# A helical minibinder against a TCTP domain

## The starting interface

The starting design is a 63-residue minibinder that lays its second and third helices against a TCTP domain-containing protein from Oligohymenophorea. All structures and binding effects described here are computed, not measured.

Target sequence: MKIYVDAFSGEEIVSDSFNMEEKFEGVIGEVQSQDIVKGALNVDVGAGGHFGGKNEDEEDGGVEDQAQKVNNIIDAFKYAETQFTKADYVTYFKAYAKKVKAYLEANKPDRVASFQKGAGEFIKWVSANFNELQFYCPESYDMENHIVLGYYKEGQAAPAFVYILDGLKEVKM

Starting binder: SDEEFFAQFTLEELEELRREMRRLMREAREAGDEGRFKELVEFNSKLFRYWLMVAEEEEEAAQ

The two are predicted to dock like this:
């Protein structure tokens, strides 16, 4: 299993246990997330959870079935949704892309040309679709480095998450 | 306004405030205080956007 970590902070962003689709010259990775069930539901699946104490307890069948629905990737990596205006995201991305380019020049020089082309295409896509995008900071709440984007594909109840792959490193676990 | 509040700080002071905000957010999440956490996230976003503007202006002035 590999973990994608922020190339600058080392913070864990996402894992390769999720199918990553590459876009924009390999600059972008996209992962379809899913809602999962998390809660106390499984404790009383057996017959024992209601041993005739129904009248003594306020046993509400709904309470035992009140499993919480959470996003699988957000639950695993603890993203916090944040807000951008279009202008502020563009300003952020210009600064971030400079850091990524410098990193690639030092560590993966063959990626530099593809990154420049794909980053240009990516920011056009962001601008054209801005009202449909959500933004997430990672668990540290540090917004200077990797910011995850999200959007909903047609027919999906959970977002697809979008990552700047050239700003991430793979670490084997 | 938030802009008027932030304008009284230097870039270094804004960076310190950003670090304090991250600490407070972590504490609120660990305490399970979702109401406070959401308020802090909103303020942190406004603070970051202001910091970003100031940092960009200083970088341009240094060119």
């Amino acid at each position: 299993m590999k973990i994608y970590v922020d190339a600058f902070s080392g913070e864990e962003i996402v894992s390769d246990s999720f199918n990553m689709e590459e876009k924009f010259e390999g600059v972008i990775g996209e992962v379809q997330s899913q809602d999962i069930v998390k809660g106390a539901l499984n404790v009383d699946v057996g017959a024992g959870g209601h041993f005739g104490g129904k009248n003594e307890d306020e046993e509400d069948g709904g309470v035992e079935d009140q499993a919480q629905k959470v996003n699988n990737i957000i639950d695993a990596f603890k993203y916090a949704e944040t807000q951008f205006t279009k202008a502020d995201y563009v300003t952020y991305f210009k600064a971030y892309a400079k850091k990524v380019k410098a990193y690639l020049e030092a560590n993966k020089p063959d990626r530099v040309a593809s990154f420049q082309k794909g980053a240009g295409e990516f920011i056009k896509w962001v601008s054209a679709n801005f009202n449909e995008l959500q933004f997430y900071c990672p668990e540290s709440y540090d917004m200077e480095n990797h910011i995850v984007l999200g959007y909903y594909k047609e027919g999906q109840a959970a977002p697809a998450f979008v990552y700047i792959l050239d700003g991430l490193k793979e670490v084997k676990m | 306004s938030d802009e008027e509040f932030f304008a009284q700080f230097t870039l270094e002071e804004l960076e310190e405030l950003r670090r304090e905000m991250r600490r407070l957010m972590r504490e609120a999440r660990e305490a399970g205080d979702e109401g406070r956490f959401k308020e802090l996230v909103e303020f942190n976003s406004k603070l970051f956007r202001y910091w970003l503007m100031v940092a960009e202006e200083e970088e341009e002035a240094a060119q």

Helix 2 of the binder follows a target loop that displays Tyr141 among acidic side chains. Helix 3 crosses a second loop, around Ala80 to Phe84, and reaches a target helix bearing Asp88, Thr91, Tyr92 and Lys98. Each candidate is made from, and compared with, the best design so far, called the working design.

## Side chains facing the two loops

The first candidate combines R22K and F48V. Binder Arg22, in helix 2, rests against target Tyr141 and Asp142, while Phe48, in helix 3, sits among target Phe84, Tyr92, Met143 and Glu144. Under this variant, interaction with the target is predicted to be disfavoured. No reliable pose emerges. Valine may be too short to fill the ring's place, although the two replacements cannot be judged separately.

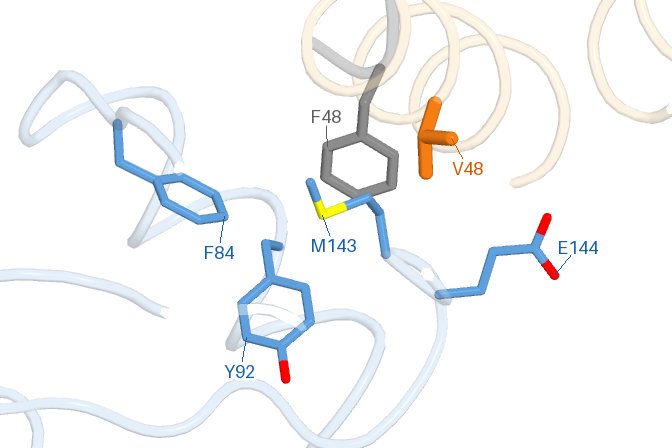
F48V beside target Phe84, Tyr92, Met143 and Glu144, with the old side chain gray, the new one orange and target residues blue. The close-ups each come from a single predicted structure, whose polar contacts are dashed; the text goes by what most predictions agree on, which may be fewer bonds.

R26K and S45P replace an arginine that grazes target Tyr141 and a serine that hydrogen-bonds to target Thr82. The binder carrying them roughly matches the working design in predicted binding, and neither is kept. Pro45 lies against target Met143, and binder Asn44 gains a hydrogen bond to the Tyr141 backbone. These gains may offset the loss of the serine's bond, of binder Arg18's packing on target Glu144, and of binder Arg49's bond to the target Gln83 backbone.

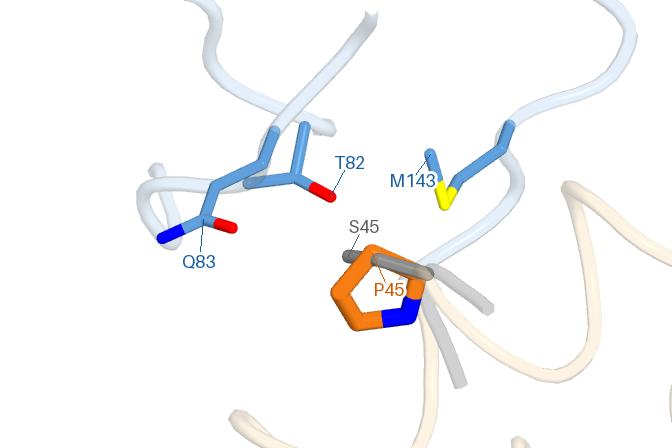
S45P with target Thr82, Gln83 and Met143.

F37D and E59R lie far apart on helix 3, where Phe37 touches target Ala80 and Tyr141 and Glu59 forms a salt bridge with target Lys98. Predicted affinity decreases, and the binder's placement becomes uncertain. Either change could be responsible, since one exchanges a packing ring for a small acid and the other puts a positive charge near a lysine.

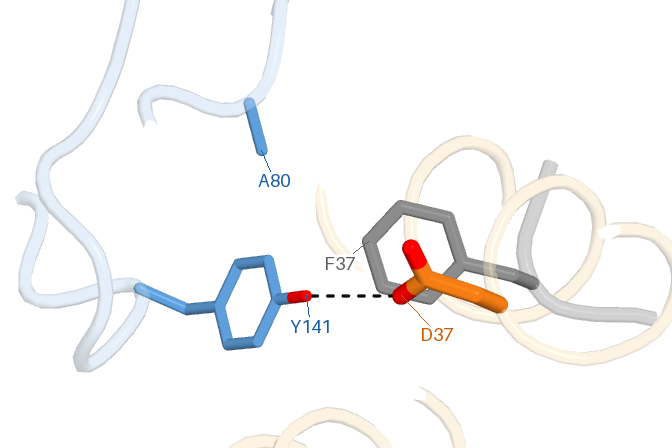
F37D with target Ala80 and Tyr141.

The next candidate pairs R29E with F37W. Binder Arg29 hydrogen-bonds to the target Lys78 backbone and to Tyr141, against which both it and Phe37 lie. When the pair is modelled, the complex is destabilized. It has no dependable geometry, but glutamate presumably cannot replace arginine as a hydrogen-bond donor, and tryptophan may be too bulky.

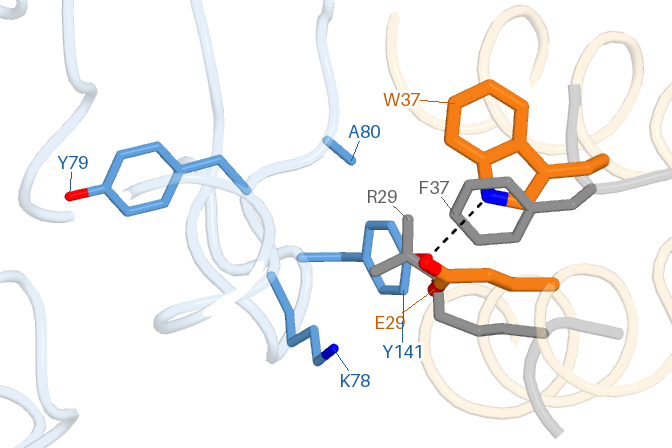
R29E and F37W with target Lys78, Tyr79, Ala80 and Tyr141.

## The target helix and its surroundings

L52Y alters a helix 3 leucine that nestles against target Thr91 and Tyr92. Assuming the binder acquires it, the complex is expected to be less stable. The new contacts cannot be assigned, but this replacement stands alone, and it suggests that a large ring fits the site less well than a branched aliphatic chain.

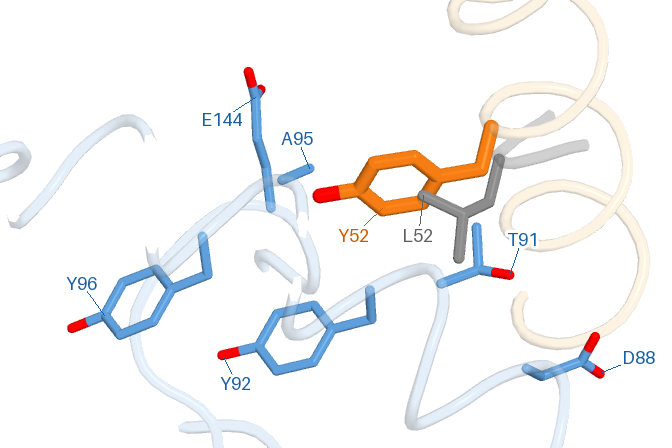
L52Y with target Asp88, Thr91, Tyr92, Ala95, Tyr96 and Glu144.

M25Q changes a methionine lying on target Tyr141, and F48L changes the ring among target Phe84, Tyr92, Met143 and Glu144. Under these replacements, the modelled interaction is disfavoured, with no well-defined pose. Each reduces nonpolar surface at a packing site, which may account for the result.

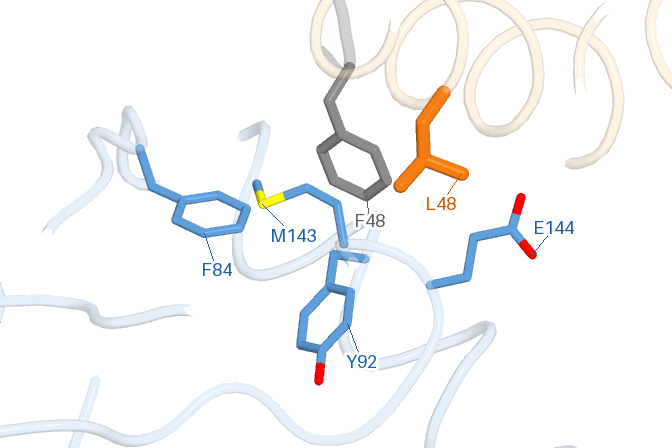
F48L with target Phe84, Tyr92, Met143 and Glu144.

R22Q and R49E replace two binder arginines. Arg22 contacts target Tyr141 and Asp142, while Arg49 bonds to the target Gln83 backbone and lies against Asp88 in a salt bridge. This candidate underperforms the working design in predicted binding and cannot be placed reliably. Removing two positive charges and adding a negative one probably suits this acidic surface poorly.

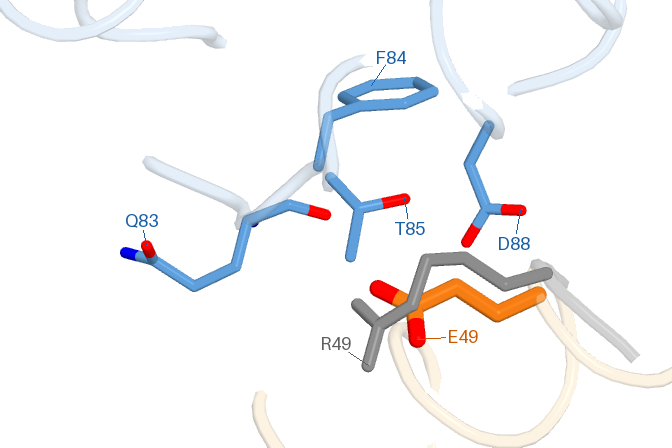
R49E with target Gln83, Phe84, Thr85 and Asp88.

F37W and L52F enlarge the binder residues that meet target Ala80 and Tyr141, and Thr91 and Tyr92, respectively. Computed affinity falls relative to the working design, and the pose is unresolved. Crowding is a plausible cause, consistent with tyrosine at position 52, although the tryptophan may also contribute.

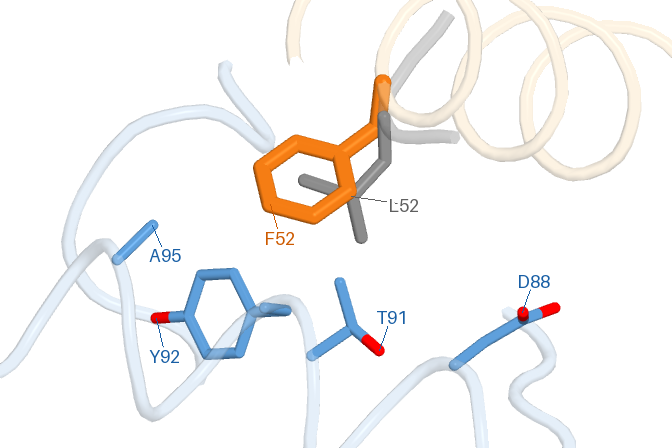
L52F with target Asp88, Thr91, Tyr92 and Ala95.

## Loop backbones and acidic side chains

V41N replaces a helix 3 valine that only brushes target Glu81. When it is modelled, the complex is greatly stabilized, and this candidate becomes the working design. Asn41 hydrogen-bonds to the Glu81 backbone, and binder Asn44 gains a bond to the target Tyr141 backbone, although Arg29 stops packing on that tyrosine. The new amide probably supplies a partner for exposed loop backbone, which valine cannot do. The Asn44 bond also appears with R26K and S45P without a net gain, so the Asn41 bond is the likelier explanation.

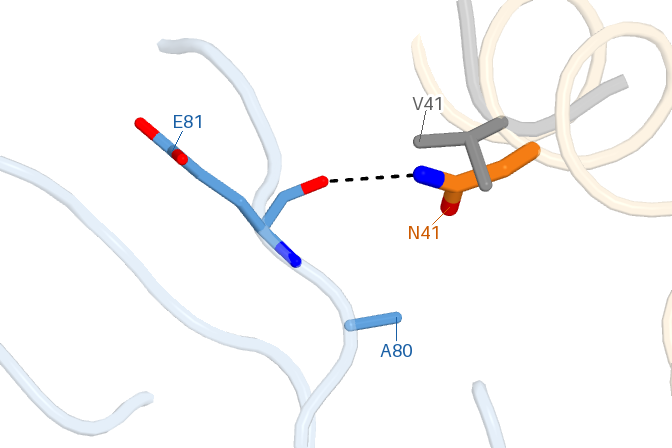
V41N with target Ala80 and Glu81.

R18Q and F48L are made on this new background. Binder Arg18 forms salt bridges with target Asp142 and Glu144, and Phe48 now touches target Phe84, Met143 and Glu144. With both replacements, the complex is expected to be far less stable. No trustworthy pose is available, but lost charge pairing and reduced packing could both contribute.

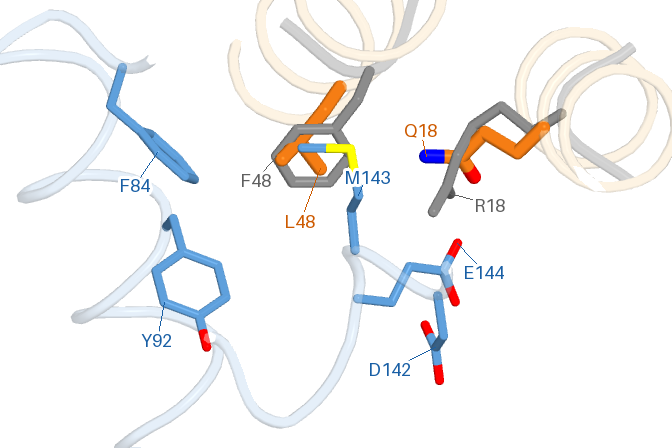
F48L and R18Q with target Phe84, Tyr92, Asp142, Met143 and Glu144.

F37W and F48Y exchange two binder rings, the first on target Ala80 and Tyr141 and the second on Phe84, Met143 and Glu144. Under this variant, interaction is predicted to be strongly disfavoured, and the contacts cannot be established. Aromatic character alone is apparently insufficient at one or both sites.

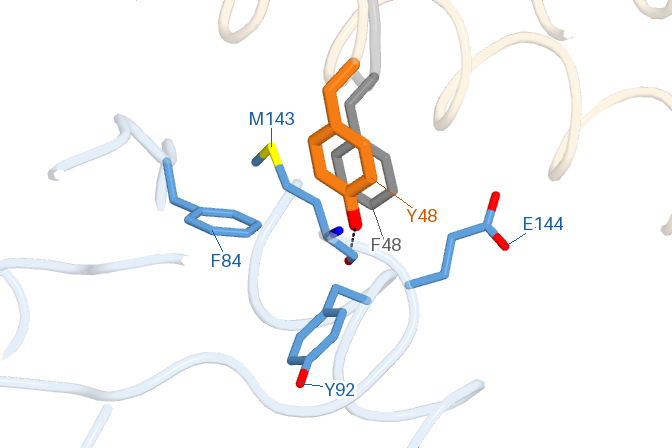
F48Y with target Phe84, Tyr92, Met143 and Glu144.

R22Y and N44M both face the target's Tyr141 loop. Binder Arg22 lies along Tyr141 and Asp142, now with a salt bridge to the latter, and Asn44 bonds to the Tyr141 backbone. The binder carrying this pair falls far short of the working design in predicted binding. Its position is uncertain, but the likely cost is polar, because tyrosine lacks the charge and methionine lacks the amide.

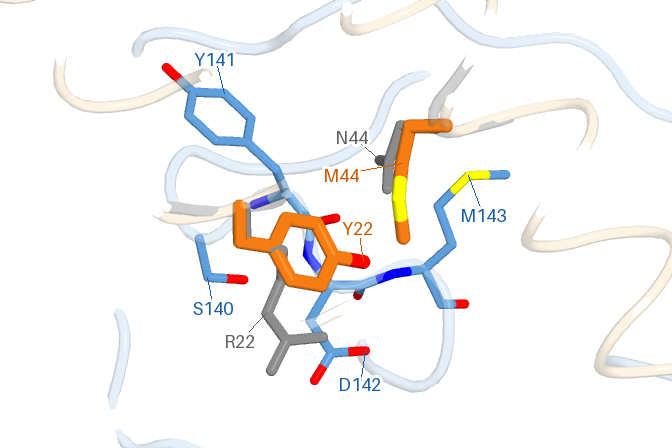
R22Y and N44M laid onto the earlier design's pose, with target Ser140, Tyr141, Asp142 and Met143.

## The surface around target Asp88 and Thr82

R19V changes a helix 2 residue with no lasting target contact, and R49M changes the arginine that engages target Asp88 and the Gln83 backbone. Predicted affinity increases, and both join V41N in the working design. Met49 lies against target Asp88 and Thr91, and binder Ser45 now meets Met143. Ser45 also loses a bond to the target Gln83 backbone, while binder Arg18 and Phe48 stop packing on Glu144 and Phe84, respectively. Methionine's flexible nonpolar chain may make up for the salt bridge without the repulsion expected of glutamate, although an indirect effect of Val19 cannot be excluded.

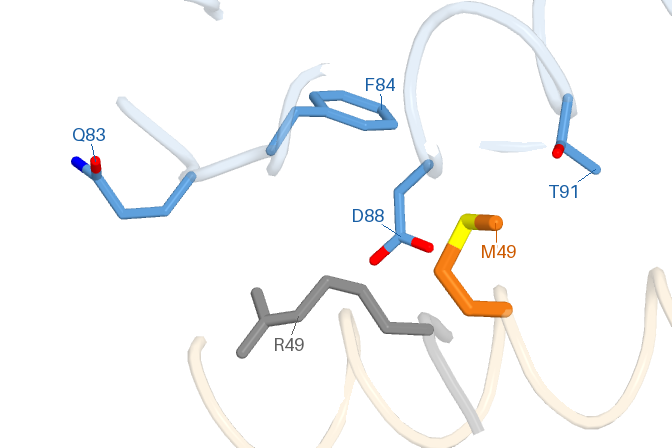
R49M with target Gln83, Phe84, Asp88 and Thr91.

The next candidate carries M21T and S45P. Binder Met21 makes no persistent contact, whereas Ser45 bonds to target Thr82 and touches Met143. In the model the complex is stabilized, and both replacements are carried forward. Pro45 keeps the Met143 contact and gives up the hydrogen bond, and Thr21 has no steady partner on the target, so the contacts do not explain the gain. Since S45P with R26K is about neutral, the difference may lie in the accompanying replacement or the changed background.

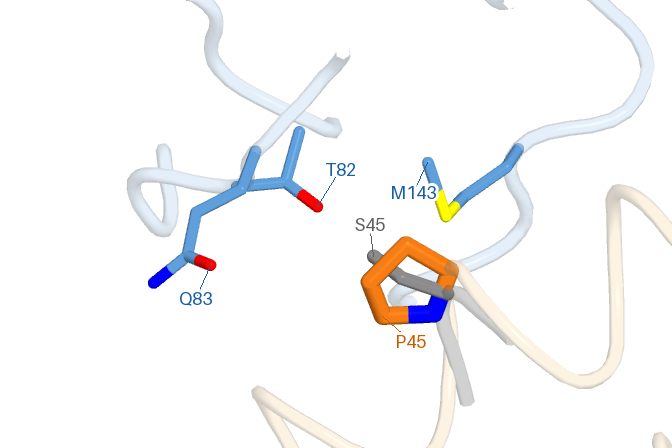
S45P with target Thr82, Gln83 and Met143.

## Rings facing target Tyr141 and Met143

F37V and N44D replace the binder ring resting on target Tyr141 and the amide bonded to that residue's backbone. Should the binder acquire both, the complex is predicted to be much less stable, and no convincing pose is found. Valine may fall short of the tyrosine, while aspartate loses the amide's donor group and brings negative charge to an acidic loop.

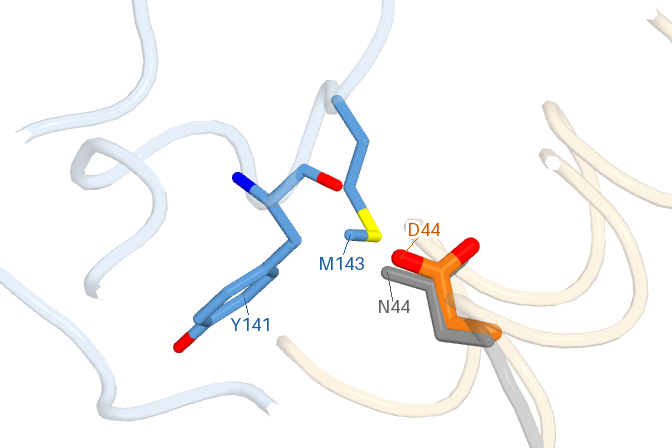
N44D laid onto the earlier design's pose, with target Tyr141 and Met143.

F37H and F48G alter the ring on target Tyr141 and the ring that now lies against target Tyr92, Met143 and Glu144. Under this pair, the computed interaction is disfavoured. His37 still touches Tyr141 and adds a hydrogen bond to it, and binder Arg22 gains hydrogen bonds and packing with target Ser140. Gly48, however, has no stable contact, binder Arg18 loses its salt bridge to Asp142, and Pro45 leaves Met143. The missing ring at position 48 probably outweighs the new polar contacts.

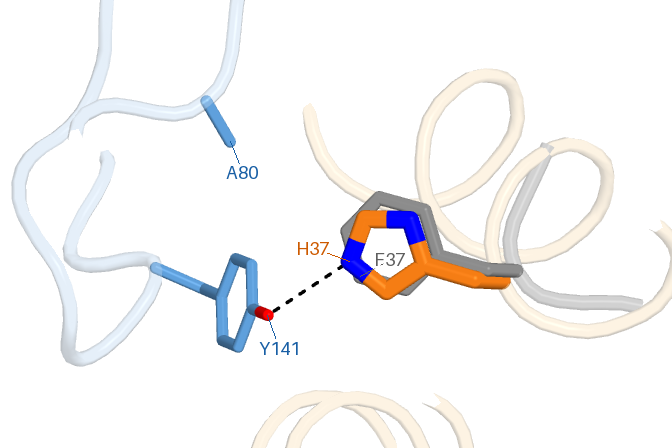
F37H with target Ala80 and Tyr141.

F48E changes only the ring facing target Tyr92, Met143 and Glu144. This binder is predicted to underperform the working design. Glu48 retains just the Met143 contact, and binder Arg18 again loses its bridge to target Asp142. A carboxylate likely packs less well here and may be repelled by the loop's acids.

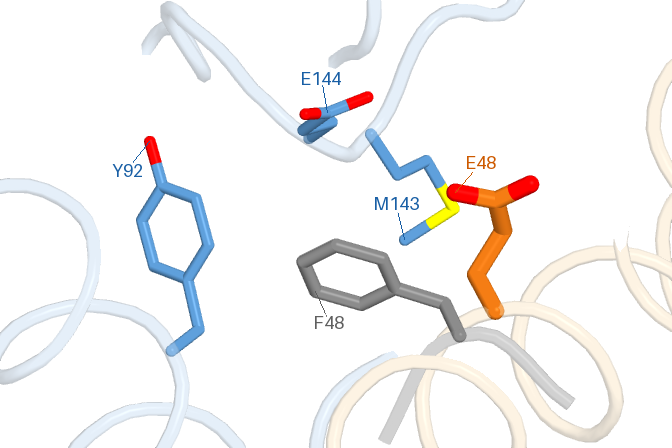
F48E with target Tyr92, Met143 and Glu144.

F48Y adds a hydroxyl to the same ring, among the same neighbours. Predicted affinity decreases relative to the working design. Tyr48 still meets target Tyr92, Met143 and Glu144, while binder Arg29 loses its packing on Tyr141. These contacts offer little explanation, though the hydroxyl may be costly to accommodate.

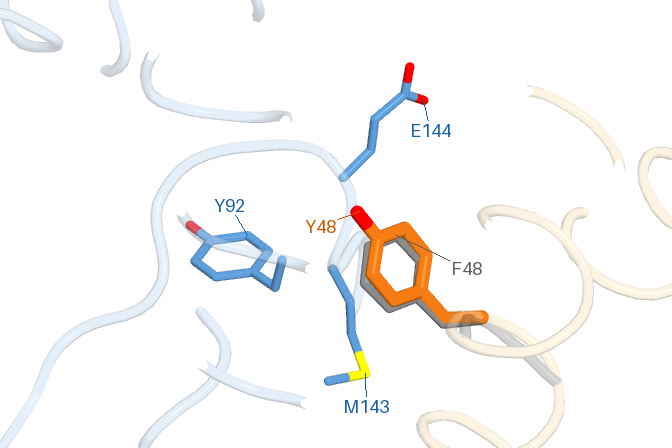
F48Y with target Tyr92, Met143 and Glu144.

## The interface as a whole

The best design overall carries R19V, M21T, V41N, S45P and R49M. It is predicted to bind far better than the starting design, and its interface is modelled with confidence.

Final binder: SDEEFFAQFTLEELEELRVETRRLMREAREAGDEGRFKELNEFNPKLFMYWLMVAEEEEEAAQ

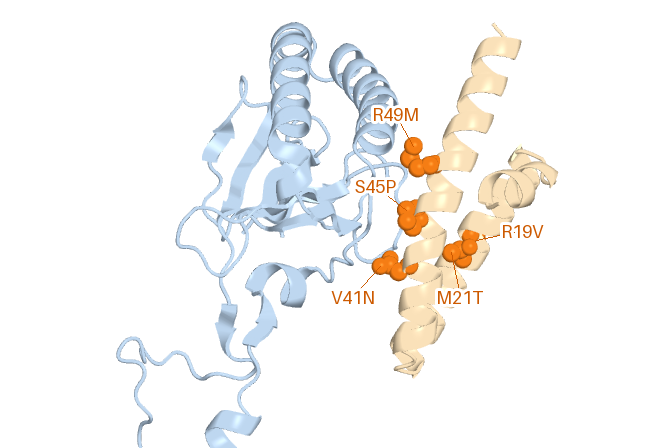
The final complex, with the target pale blue, the binder pale orange and the side chains that differ from the start as orange spheres.

For this target, the predictions favour a binder that offers amides to the loop backbones. Binder Asn41, bonded to target Glu81, is the only individually demonstrated gain in the models, and Asn44 makes a similar bond at Tyr141. Binder Arg22, Met25, Arg26, Arg29 and Phe37 surround that tyrosine, while Arg18 pairs with target Asp142 and Glu144 and Trp51 rests on Glu144. Along the target helix, the favoured arrangement has nonaromatic, nonpolar side chains at binder positions 49 and 52, with Glu59 opposite target Lys98. Met49 and Pro45 both fit, although each arrives with a second replacement and neither can take sole credit.

At binder position 48 the predictions prefer phenylalanine, even to tyrosine, and they disfavour tyrosine at 52. With less certainty, because the evidence comes from paired replacements, they also argue against shrinking Phe48, replacing Phe37 or Asn44, removing the arginines at 18, 22 and 29, and adding acids opposite the target's acidic patches.